The target is a bacterial HNH domain-containing protein, possibly a single domain of it. The site is a patch of helices and loops, bound in the models by an antibody Fv.

Target: MPTTAAQHCMLCQRQVELTFHHLIPRKMHRRAFFKKHYDKAQLQAGIMLCRLCHKTIHRFYDEMTLAKEYNSLALLLTSEKVQQHIEWAKKQR

Starting Fv: VH: EVQLVESGGGLVQPGGSLRLSCAASGFTGGYGFIHWVRQAPGKGLEWVARIDQLFQLTRYADSVKGRFTISADTSKNTAYLQMNSLRAEDTAVYYCARTDLSLYPPQQYFEYWGQGTLVTVSS VL: DIQMTQSPSSLSASVGDRVTITCRASQDISVSGFNLLAWYQQKPGKAPKLLIYWGDELQSGVPSRFSGSGSGTDFTLTISSLQPEDFATYYCQQAKTKLRTFGQGTKVEIK

Structure prediction before any mutation:
């Protein structure tokens, strides 16, 4: 049996409509530092987030901070702001 | 093959300074954090500090803030721990350890460890 | 800070025994459905070795006799049939915060 496609937000785990979040935001892809240190596959990498979670992390952190400090799911999950948001968001519809 | 090799340990008097090195080889890319974890004789593990080799982002345990400085030379694939104002309670084996933060999945755990270097702070 | 408390501090066991070690976090260490807990094995004079991550996922190369379970604040490492090479000290570690915290360790000794 093939795996059932589960489409959950990678942060809050709700089954709602999802958007794609570039772990290194696209605005940074044209910066020389990022072009030097990351290949195309790494720059295009991302996770599926609901709109609420996607907007929230961009409200918490600017694109440079996301690209440097929170450029993986593992790093995002260590953010106290993101953790508090997840606790609230998982209870929403 | 992935390797981490610590060096620079030794005997030092209280108030003294020592610089530890962690040379990494066999790793690809600059995604990982280099961490220092110490273990006092007969005691458990204590996390000390980390640095992102690429962006030079640092974090320190409260017990060493202001006394220890972690740094990295990306061209040499080496991290350093500068330890100043050393105290007897800093006596420990110091391990360097690395997490590989691939973009998926979360790998915040210490997958790679060196063999440690002993620091003894004693009169 | 999140404190990690292991139980027992030490135990004696024979080859073939089933061994259970527990780890309790001072607060819930689950985030986004992940249990952010790891288990390490350390033999005398050696560096620690990662055994289990996410509370129950076996690291590559680790024998299947090791397993992890639990969620929230209470976690268990189980060795289903103890082997001679398993006599070591075991540590749990939380990864919920940027400041990592280890349990105090559990020493498994030969009876």
């Amino acid at each position: 049996m093939p795996t059932t496609a589960a489409q959950h937000c990678m942060l809050c785990q709700r089954q709602v409509e999802l958007t794609f979040h570039h772990l290194i935001p696209r605005k940074m892809h044209r910066r020389a530092f990022f072009k030097k240190h990351y290949d195309k596959a790494q720059l295009q990498a991302g996770i599926m987030l609901c709109r609420l979670c996607h907007k929230t992390i961009h409200r918490f952190y600017d694109e440079m901070t996301l690209a440097k400090e929170y450029n993986s799911l593992a790093l995002l999950l260590t953010s106290e702001k993101v953790q508090q948001h997840i606790e609230w968001a998982k209870k929403q519809r | 093959e992935v390797q981490l090799v610590e060096s620079g340990g030794g005997l030092v008097q209280p108030g003294g300074s020592l610089r530890l090195s962690c040379a990494a080889s066999g790793f690809t890319g600059g995604y990982g954090f280099i961490h220092w974890v110490r273990q006092a004789p007969g005691k458990g593990l204590e996390w000390v500090a980390r640095i992102d080799q690429l962006f030079q982002l640092t974090r320190y345990a409260d017990s060493v803030k202001g006394r220890f400085t972690i740094s990295a030379d990306t061209s040499k694939n080496t991290a350093y721990l500068q330890m100043n104002s050393l105290r007897a309670e800093d006596t420990a084996v110091y391990y360097c350890a690395r997490t590989d933060l691939s973009l998926y999945p979360p790998q915040q755990y210490f997958e790679y460890w060196g063999q440690g270097t002993l620091v003894t702070v004693s009169s | 800070d999140i404190q990690m408390t292991q139980s027992p501090s030490s135990l004696s066991a024979s080859v073939g025994d089933r061994v259970t070690i527990t780890c309790r976090a001072s607060q819930d260490i689950s985030v986004s459905g992940f249990n952010l807990l790891a288990w390490y094995q350390q033999k005398p004079g050696k560096a620690p070795k990662l055994l289990i991550y996410w509370g129950d996922e076996l690291q590559s190369g680790v024998p299947s006799r090791f397993s992890g379970s639990g969620s929230g604040t209470d976690f268990t490492l189980t060795i289903s049939s103890l082997q001679p090479e398993d006599f070591a000290t075991y540590y749990c570690q939380q990864a919920k915060t940027k400041l990592r915290t280890f349990g105090q360790g559990t020493k498994v000794e030969i009876k």

Numbering is sequential along each chain. All structures and binding changes here come from computation, not experiment. Each mutant is made from the best design so far, the incumbent, and replaces it only if superior.

## Mutant 1

Problem: What does light-chain p.Leu36Phe, in CDR-L1, do?

Solution: Predicted affinity is higher, and this becomes the incumbent. The leucine had no steady contact, whereas the larger ring reaches target Leu77, plausibly burying more hydrophobic surface. Heavy-chain Leu103 gains target Asn71 and light-chain Lys98 gains target Glu69, although light-chain Ser32 loses some contacts with the target's Met10–Gln13 loop.

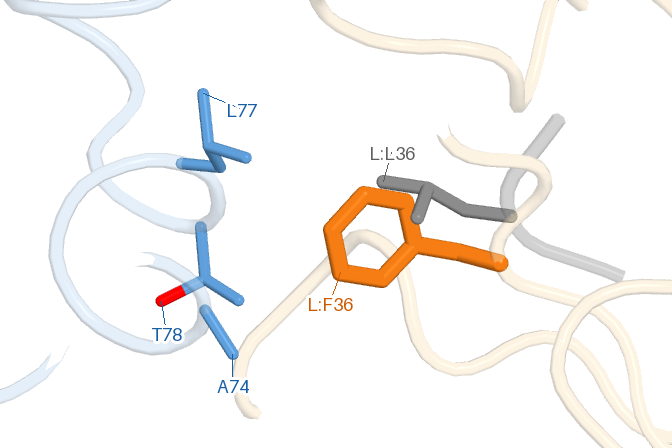
Light-chain p.Leu36Phe near target Leu77, with the old side chain gray, the new one orange and the target blue. In every panel, a dashed line is a polar contact in that particular model; the discussion ignores those that don't recur across predictions.

## Mutant 2

Problem: How does heavy-chain p.Gln107Val/light-chain p.Lys98Leu fare?

Solution: It is inferior by the score. The CDR-L3 lysine lay against target Glu69 and Tyr70, hydrogen-bonding to the latter; leucine lacks its amine and holds neither. That is the likelier cause, since heavy-chain position 107 has no steady contact before or after.

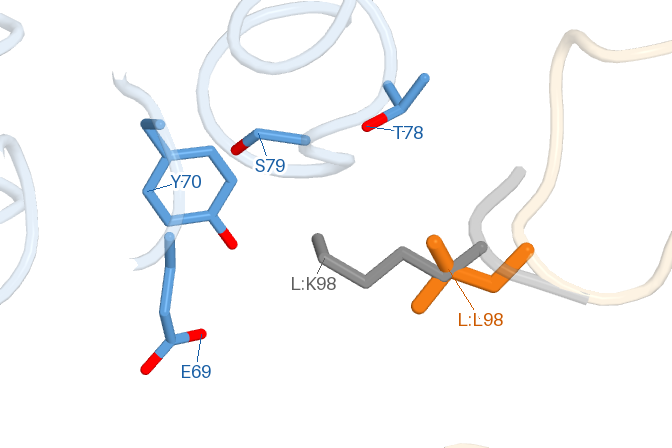
Light-chain p.Lys98Leu near target Glu69 and Tyr70.

## Mutant 3

Problem: What follows from heavy-chain p.Leu101Phe/p.Pro106Ala, in CDR-H3?

Solution: The score is essentially unchanged. Phenylalanine rests on target Asn71, where leucine only grazed target Leu75. Alanine gives up the proline's contact with target Ala74, which light-chain Trp54 picks up. Gains and losses may cancel.

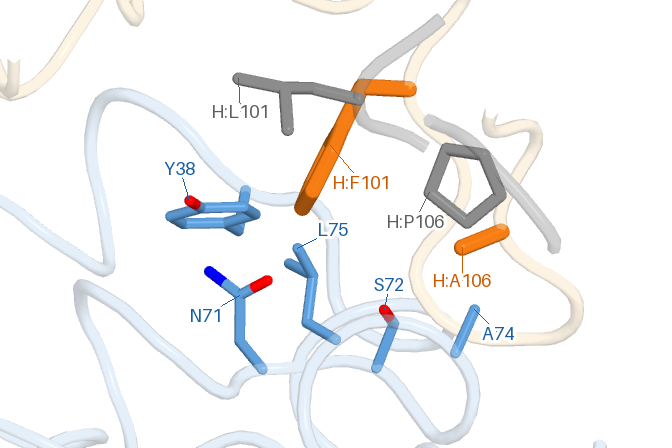
Heavy-chain p.Leu101Phe/p.Pro106Ala near target Asn71, Ala74 and Leu75.

## Mutant 4

Problem: How does heavy-chain p.Leu57Phe/light-chain p.Ser32Gly compare?

Solution: Predicted affinity is far lower, and no reliable pose emerges. The CDR-H2 leucine sat against target Lys68 and Glu69, while the CDR-L1 serine hydrogen-bonded to target Leu11 and Gln13. The ring may crowd its neighbours, or glycine may loosen its loop; the two cannot be separated.

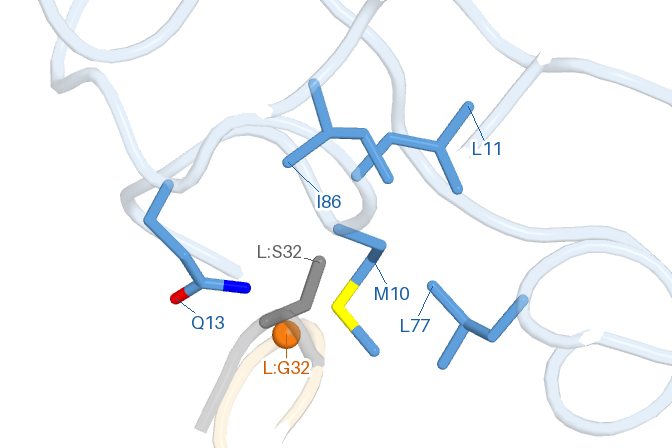
Light-chain p.Ser32Gly, laid onto the earlier design's pose, near target Leu11 and Gln13.

## Mutant 5

Problem: What about heavy-chain p.Pro105Leu/p.Pro106Ser?

Solution: This mutant is superior by the score, and both mutations are kept. The prolines touched target Ala74, the first only lightly; now leucine brushes target Met1 and serine brushes Ala74. These contacts do not explain the gain. Removing two rigid residues may let CDR-H3 settle differently.

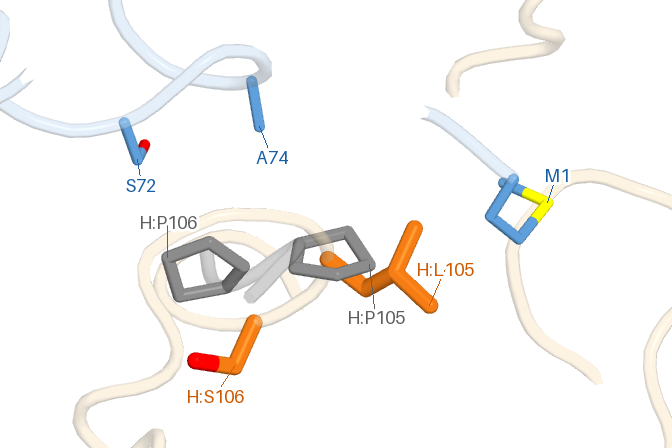
Heavy-chain p.Pro105Leu/p.Pro106Ser near target Met1 and Ala74.

## Mutant 6

Problem: Where does heavy-chain p.Leu101Glu/light-chain p.Ser32Asn stand?

Solution: It is far inferior by the score. Asparagine keeps the serine's hydrogen bond to the target Leu11 backbone and adds one to target Lys90, but loses the one to target Gln13. Light-chain Lys96 stops packing against target Gln83. Heavy-chain position 101 makes no steady contact either way, though a charge there could be costly. The contacts hardly account for so large a drop.

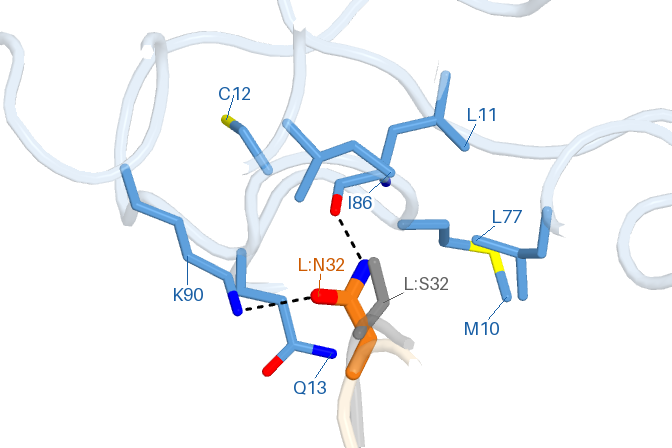
Light-chain p.Ser32Asn near target Leu11, Gln13 and Lys90.

## Mutant 7

Problem: What is the effect of heavy-chain p.Leu57Val/p.Tyr104Trp?

Solution: Predicted affinity is lower. The shorter valine only skims target Glu69, where leucine covered both it and Lys68. In CDR-H3, tryptophan trades the tyrosine's contact with target Ile47 for Met10 and Leu73, and light-chain Phe36 gains target Ala74. Lost CDR-H2 packing or the bulkier ring could be responsible.

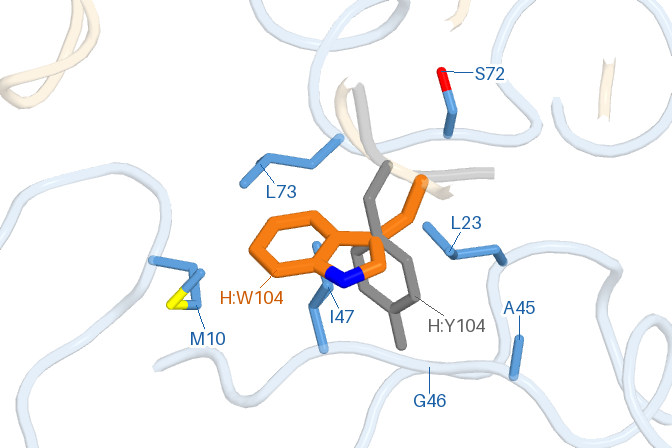
Heavy-chain p.Tyr104Trp near target Met10, Ile47 and Leu73.

## Mutant 8

Problem: How does heavy-chain p.Arg59Tyr/light-chain p.Thr97Asn perform?

Solution: Predicted affinity is higher, making this the new incumbent. In CDR-H2, the arginine's salt bridge to target Glu69 becomes a tyrosine hydrogen bond, and heavy-chain Leu57 loses target Lys68. Light-chain position 97 just grazes target Thr78 in both designs. Tyrosine may be cheaper to bury than arginine, but neither mutation can be credited alone.

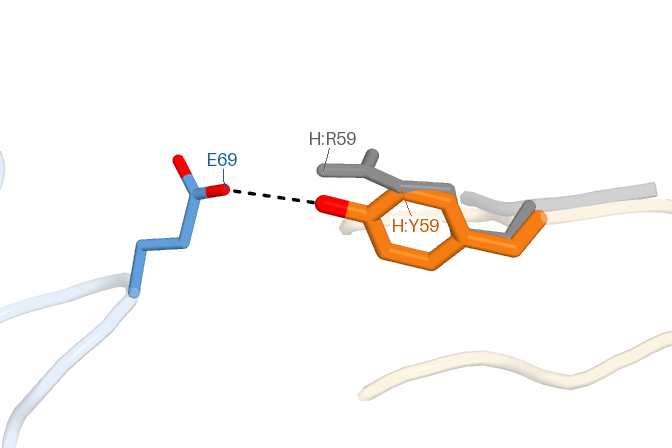
Heavy-chain p.Arg59Tyr beside target Glu69.

## Mutant 9

Problem: What does heavy-chain p.Tyr104Ile do?

Solution: The score holds about level. In the current incumbent, the tyrosine lies against target Met1 and Leu23, with backbone-to-backbone hydrogen bonds to target Leu73 and Ala74. Isoleucine retains only the Leu73 bond, suggesting that the ring is dispensable.

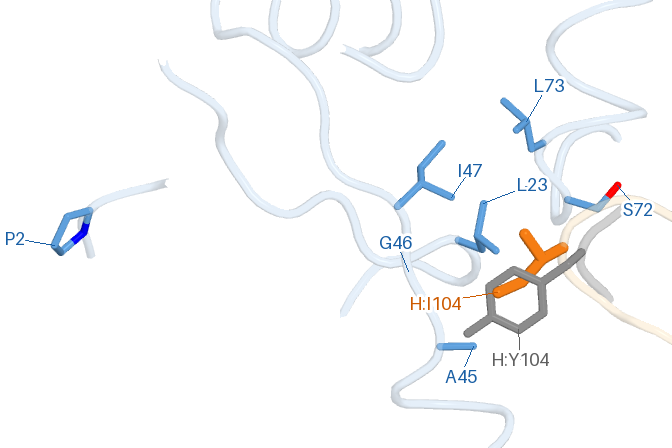
Heavy-chain p.Tyr104Ile near target Leu23 and Leu73.

## Mutant 10

Problem: And heavy-chain p.Tyr104Val/light-chain p.Val31Tyr?

Solution: Predicted affinity is much lower, with no trustworthy pose. The CDR-L1 valine nestled against target Leu77 and Gln83, where tyrosine may not fit. Isoleucine was tolerated at heavy-chain position 104, so suspicion leans toward the light chain, though the smaller valine at 104 could contribute.

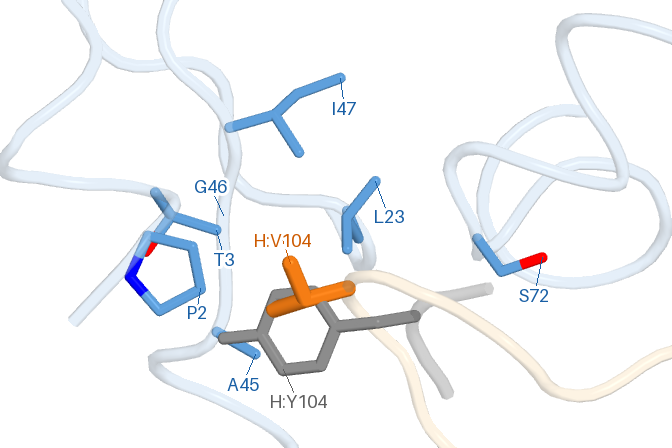
Heavy-chain p.Tyr104Val near target Leu23 and Ile47.

## Mutant 11

Problem: How does heavy-chain p.Gln107Gly/light-chain p.Glu57Ser compare?

Solution: The score shows no real difference. The glutamine only brushed target Asn71 and Leu75, and glycine has no steady contact. Light-chain position 57, in CDR-L2, has none with either residue. Both positions appear peripheral.

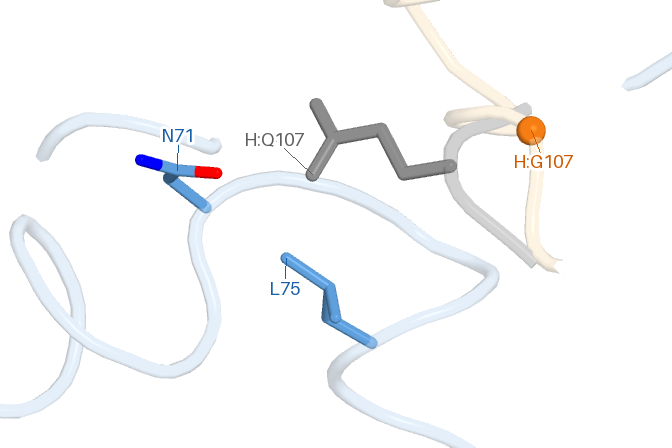
Heavy-chain p.Gln107Gly near target Asn71 and Leu75.

## Mutant 12

Problem: What follows from heavy-chain p.Leu103Gly?

Solution: Predicted affinity is about the same. The leucine's contact with target Gln42 disappears, as does that of heavy-chain Tyr104 with target Met1. Neither seems to contribute much, perhaps because leucine gains little from a polar neighbour.

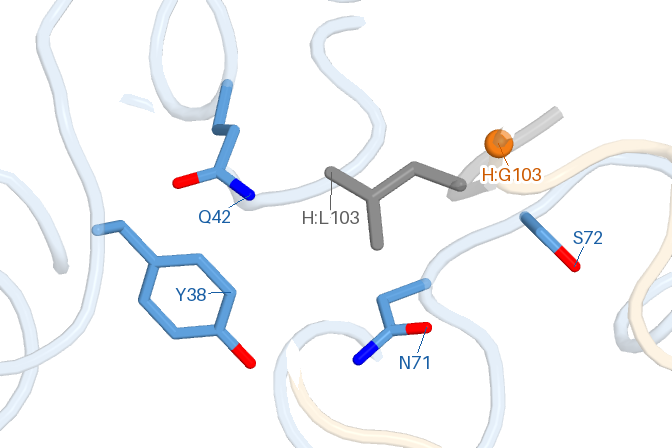
Heavy-chain p.Leu103Gly near target Gln42.

## Mutant 13

Problem: How does light-chain p.Phe36Leu/p.Lys98Phe fare?

Solution: It is far inferior by the score, and its pose is uncertain. This removes the ring lying on target Leu77 and Thr78, along with the lysine that by now forms a salt bridge to target Glu69 and a hydrogen bond to Tyr70. Mutants 1 and 2 suggest that both losses matter.

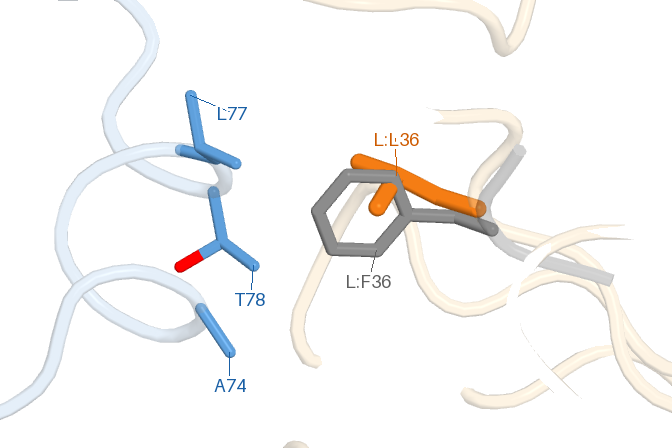
Light-chain p.Phe36Leu near target Leu77 and Thr78.

## Mutant 14

Problem: What is the effect of heavy-chain p.Phe33Tyr/light-chain p.Val31Ile?

Solution: Predicted affinity is lower. The CDR-H1 phenylalanine packed against target Leu75, whereas tyrosine only grazes it, Lys68 and Glu69. Isoleucine preserves the valine's contacts with target Leu77 and Gln83, and heavy-chain Tyr104 loses target Met1. The hydroxyl may displace the ring, though isoleucine's extra bulk could also count.

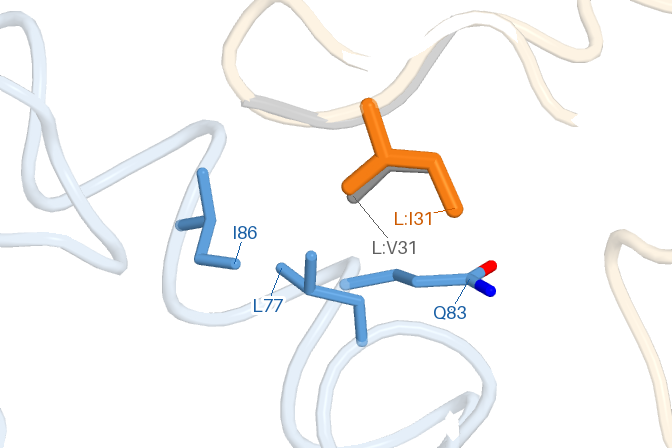
Light-chain p.Val31Ile near target Leu77 and Gln83.

## Mutant 15

Problem: Where does heavy-chain p.Leu103Val/light-chain p.Ser32Thr stand?

Solution: It is inferior by the score. Valine exchanges target Gln42 for several glancing contacts. Threonine keeps the hydrogen bond to target Leu11 and packs against Leu11 and Leu77, but bonds to target Gln13 through its side chain instead of its backbone. Heavy-chain Tyr104 loses target Met1, and light-chain Lys96 its packing on target Gln83. Since glycine was tolerated at heavy-chain position 103, threonine is the likelier cause, though valine's branching might interfere.

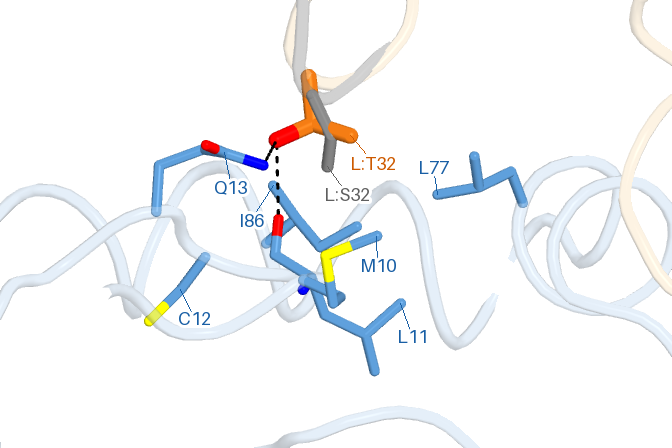
Light-chain p.Ser32Thr near target Leu11, Gln13 and Leu77.

## What the target wants

The best design is mutant 8, carrying heavy-chain p.Arg59Tyr/p.Pro105Leu/p.Pro106Ser and light-chain p.Leu36Phe/p.Thr97Asn. Its predicted affinity is far higher than the starting design's, and its interface is confidently modelled.

Final Fv: VH: EVQLVESGGGLVQPGGSLRLSCAASGFTGGYGFIHWVRQAPGKGLEWVARIDQLFQLTYYADSVKGRFTISADTSKNTAYLQMNSLRAEDTAVYYCARTDLSLYLSQQYFEYWGQGTLVTVSS VL: DIQMTQSPSSLSASVGDRVTITCRASQDISVSGFNFLAWYQQKPGKAPKLLIYWGDELQSGVPSRFSGSGSGTDFTLTISSLQPEDFATYYCQQAKNKLRTFGQGTKVEIK

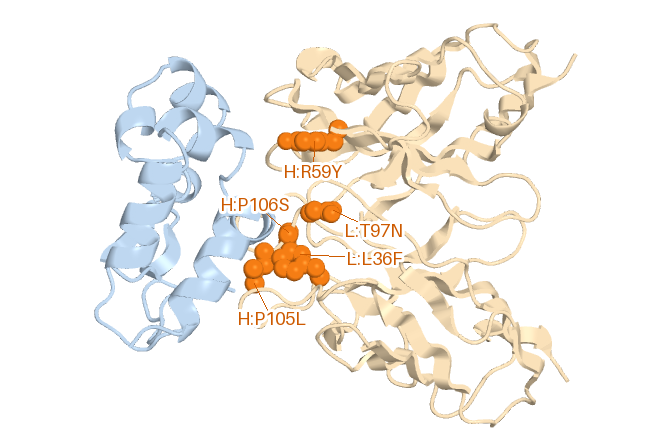
The final complex, with the target pale blue, the binder pale orange and side chains that differ from the start as orange spheres.

The predictions favor hydrophobic cover for target Leu73–Thr78, supplied by light-chain Val31, Phe34 and Phe36 and heavy-chain Phe33 and Leu105. The ring at light-chain position 36 has the clearest support. Target Glu69 and Tyr70 suit hydrogen-bond donors, namely light-chain Lys98 and, for Glu69, heavy-chain Tyr59, with heavy-chain Leu57 alongside. Target Leu11 and Gln13 appear to prefer a small hydroxyl residue, light-chain Ser32. Heavy-chain Leu54 and Phe55 cover target Phe33 and Tyr38, but were never varied.

In CDR-H3, the predictions favor leucine and serine over the proline pair, and tolerate glycine at 103 or 107 and isoleucine at 104. They disfavor hydrophobic replacements for light-chain Lys98, enlarging light-chain Val31, and changing light-chain Ser32 or heavy-chain Phe33 or Leu57, although each of these warnings rests on paired mutations.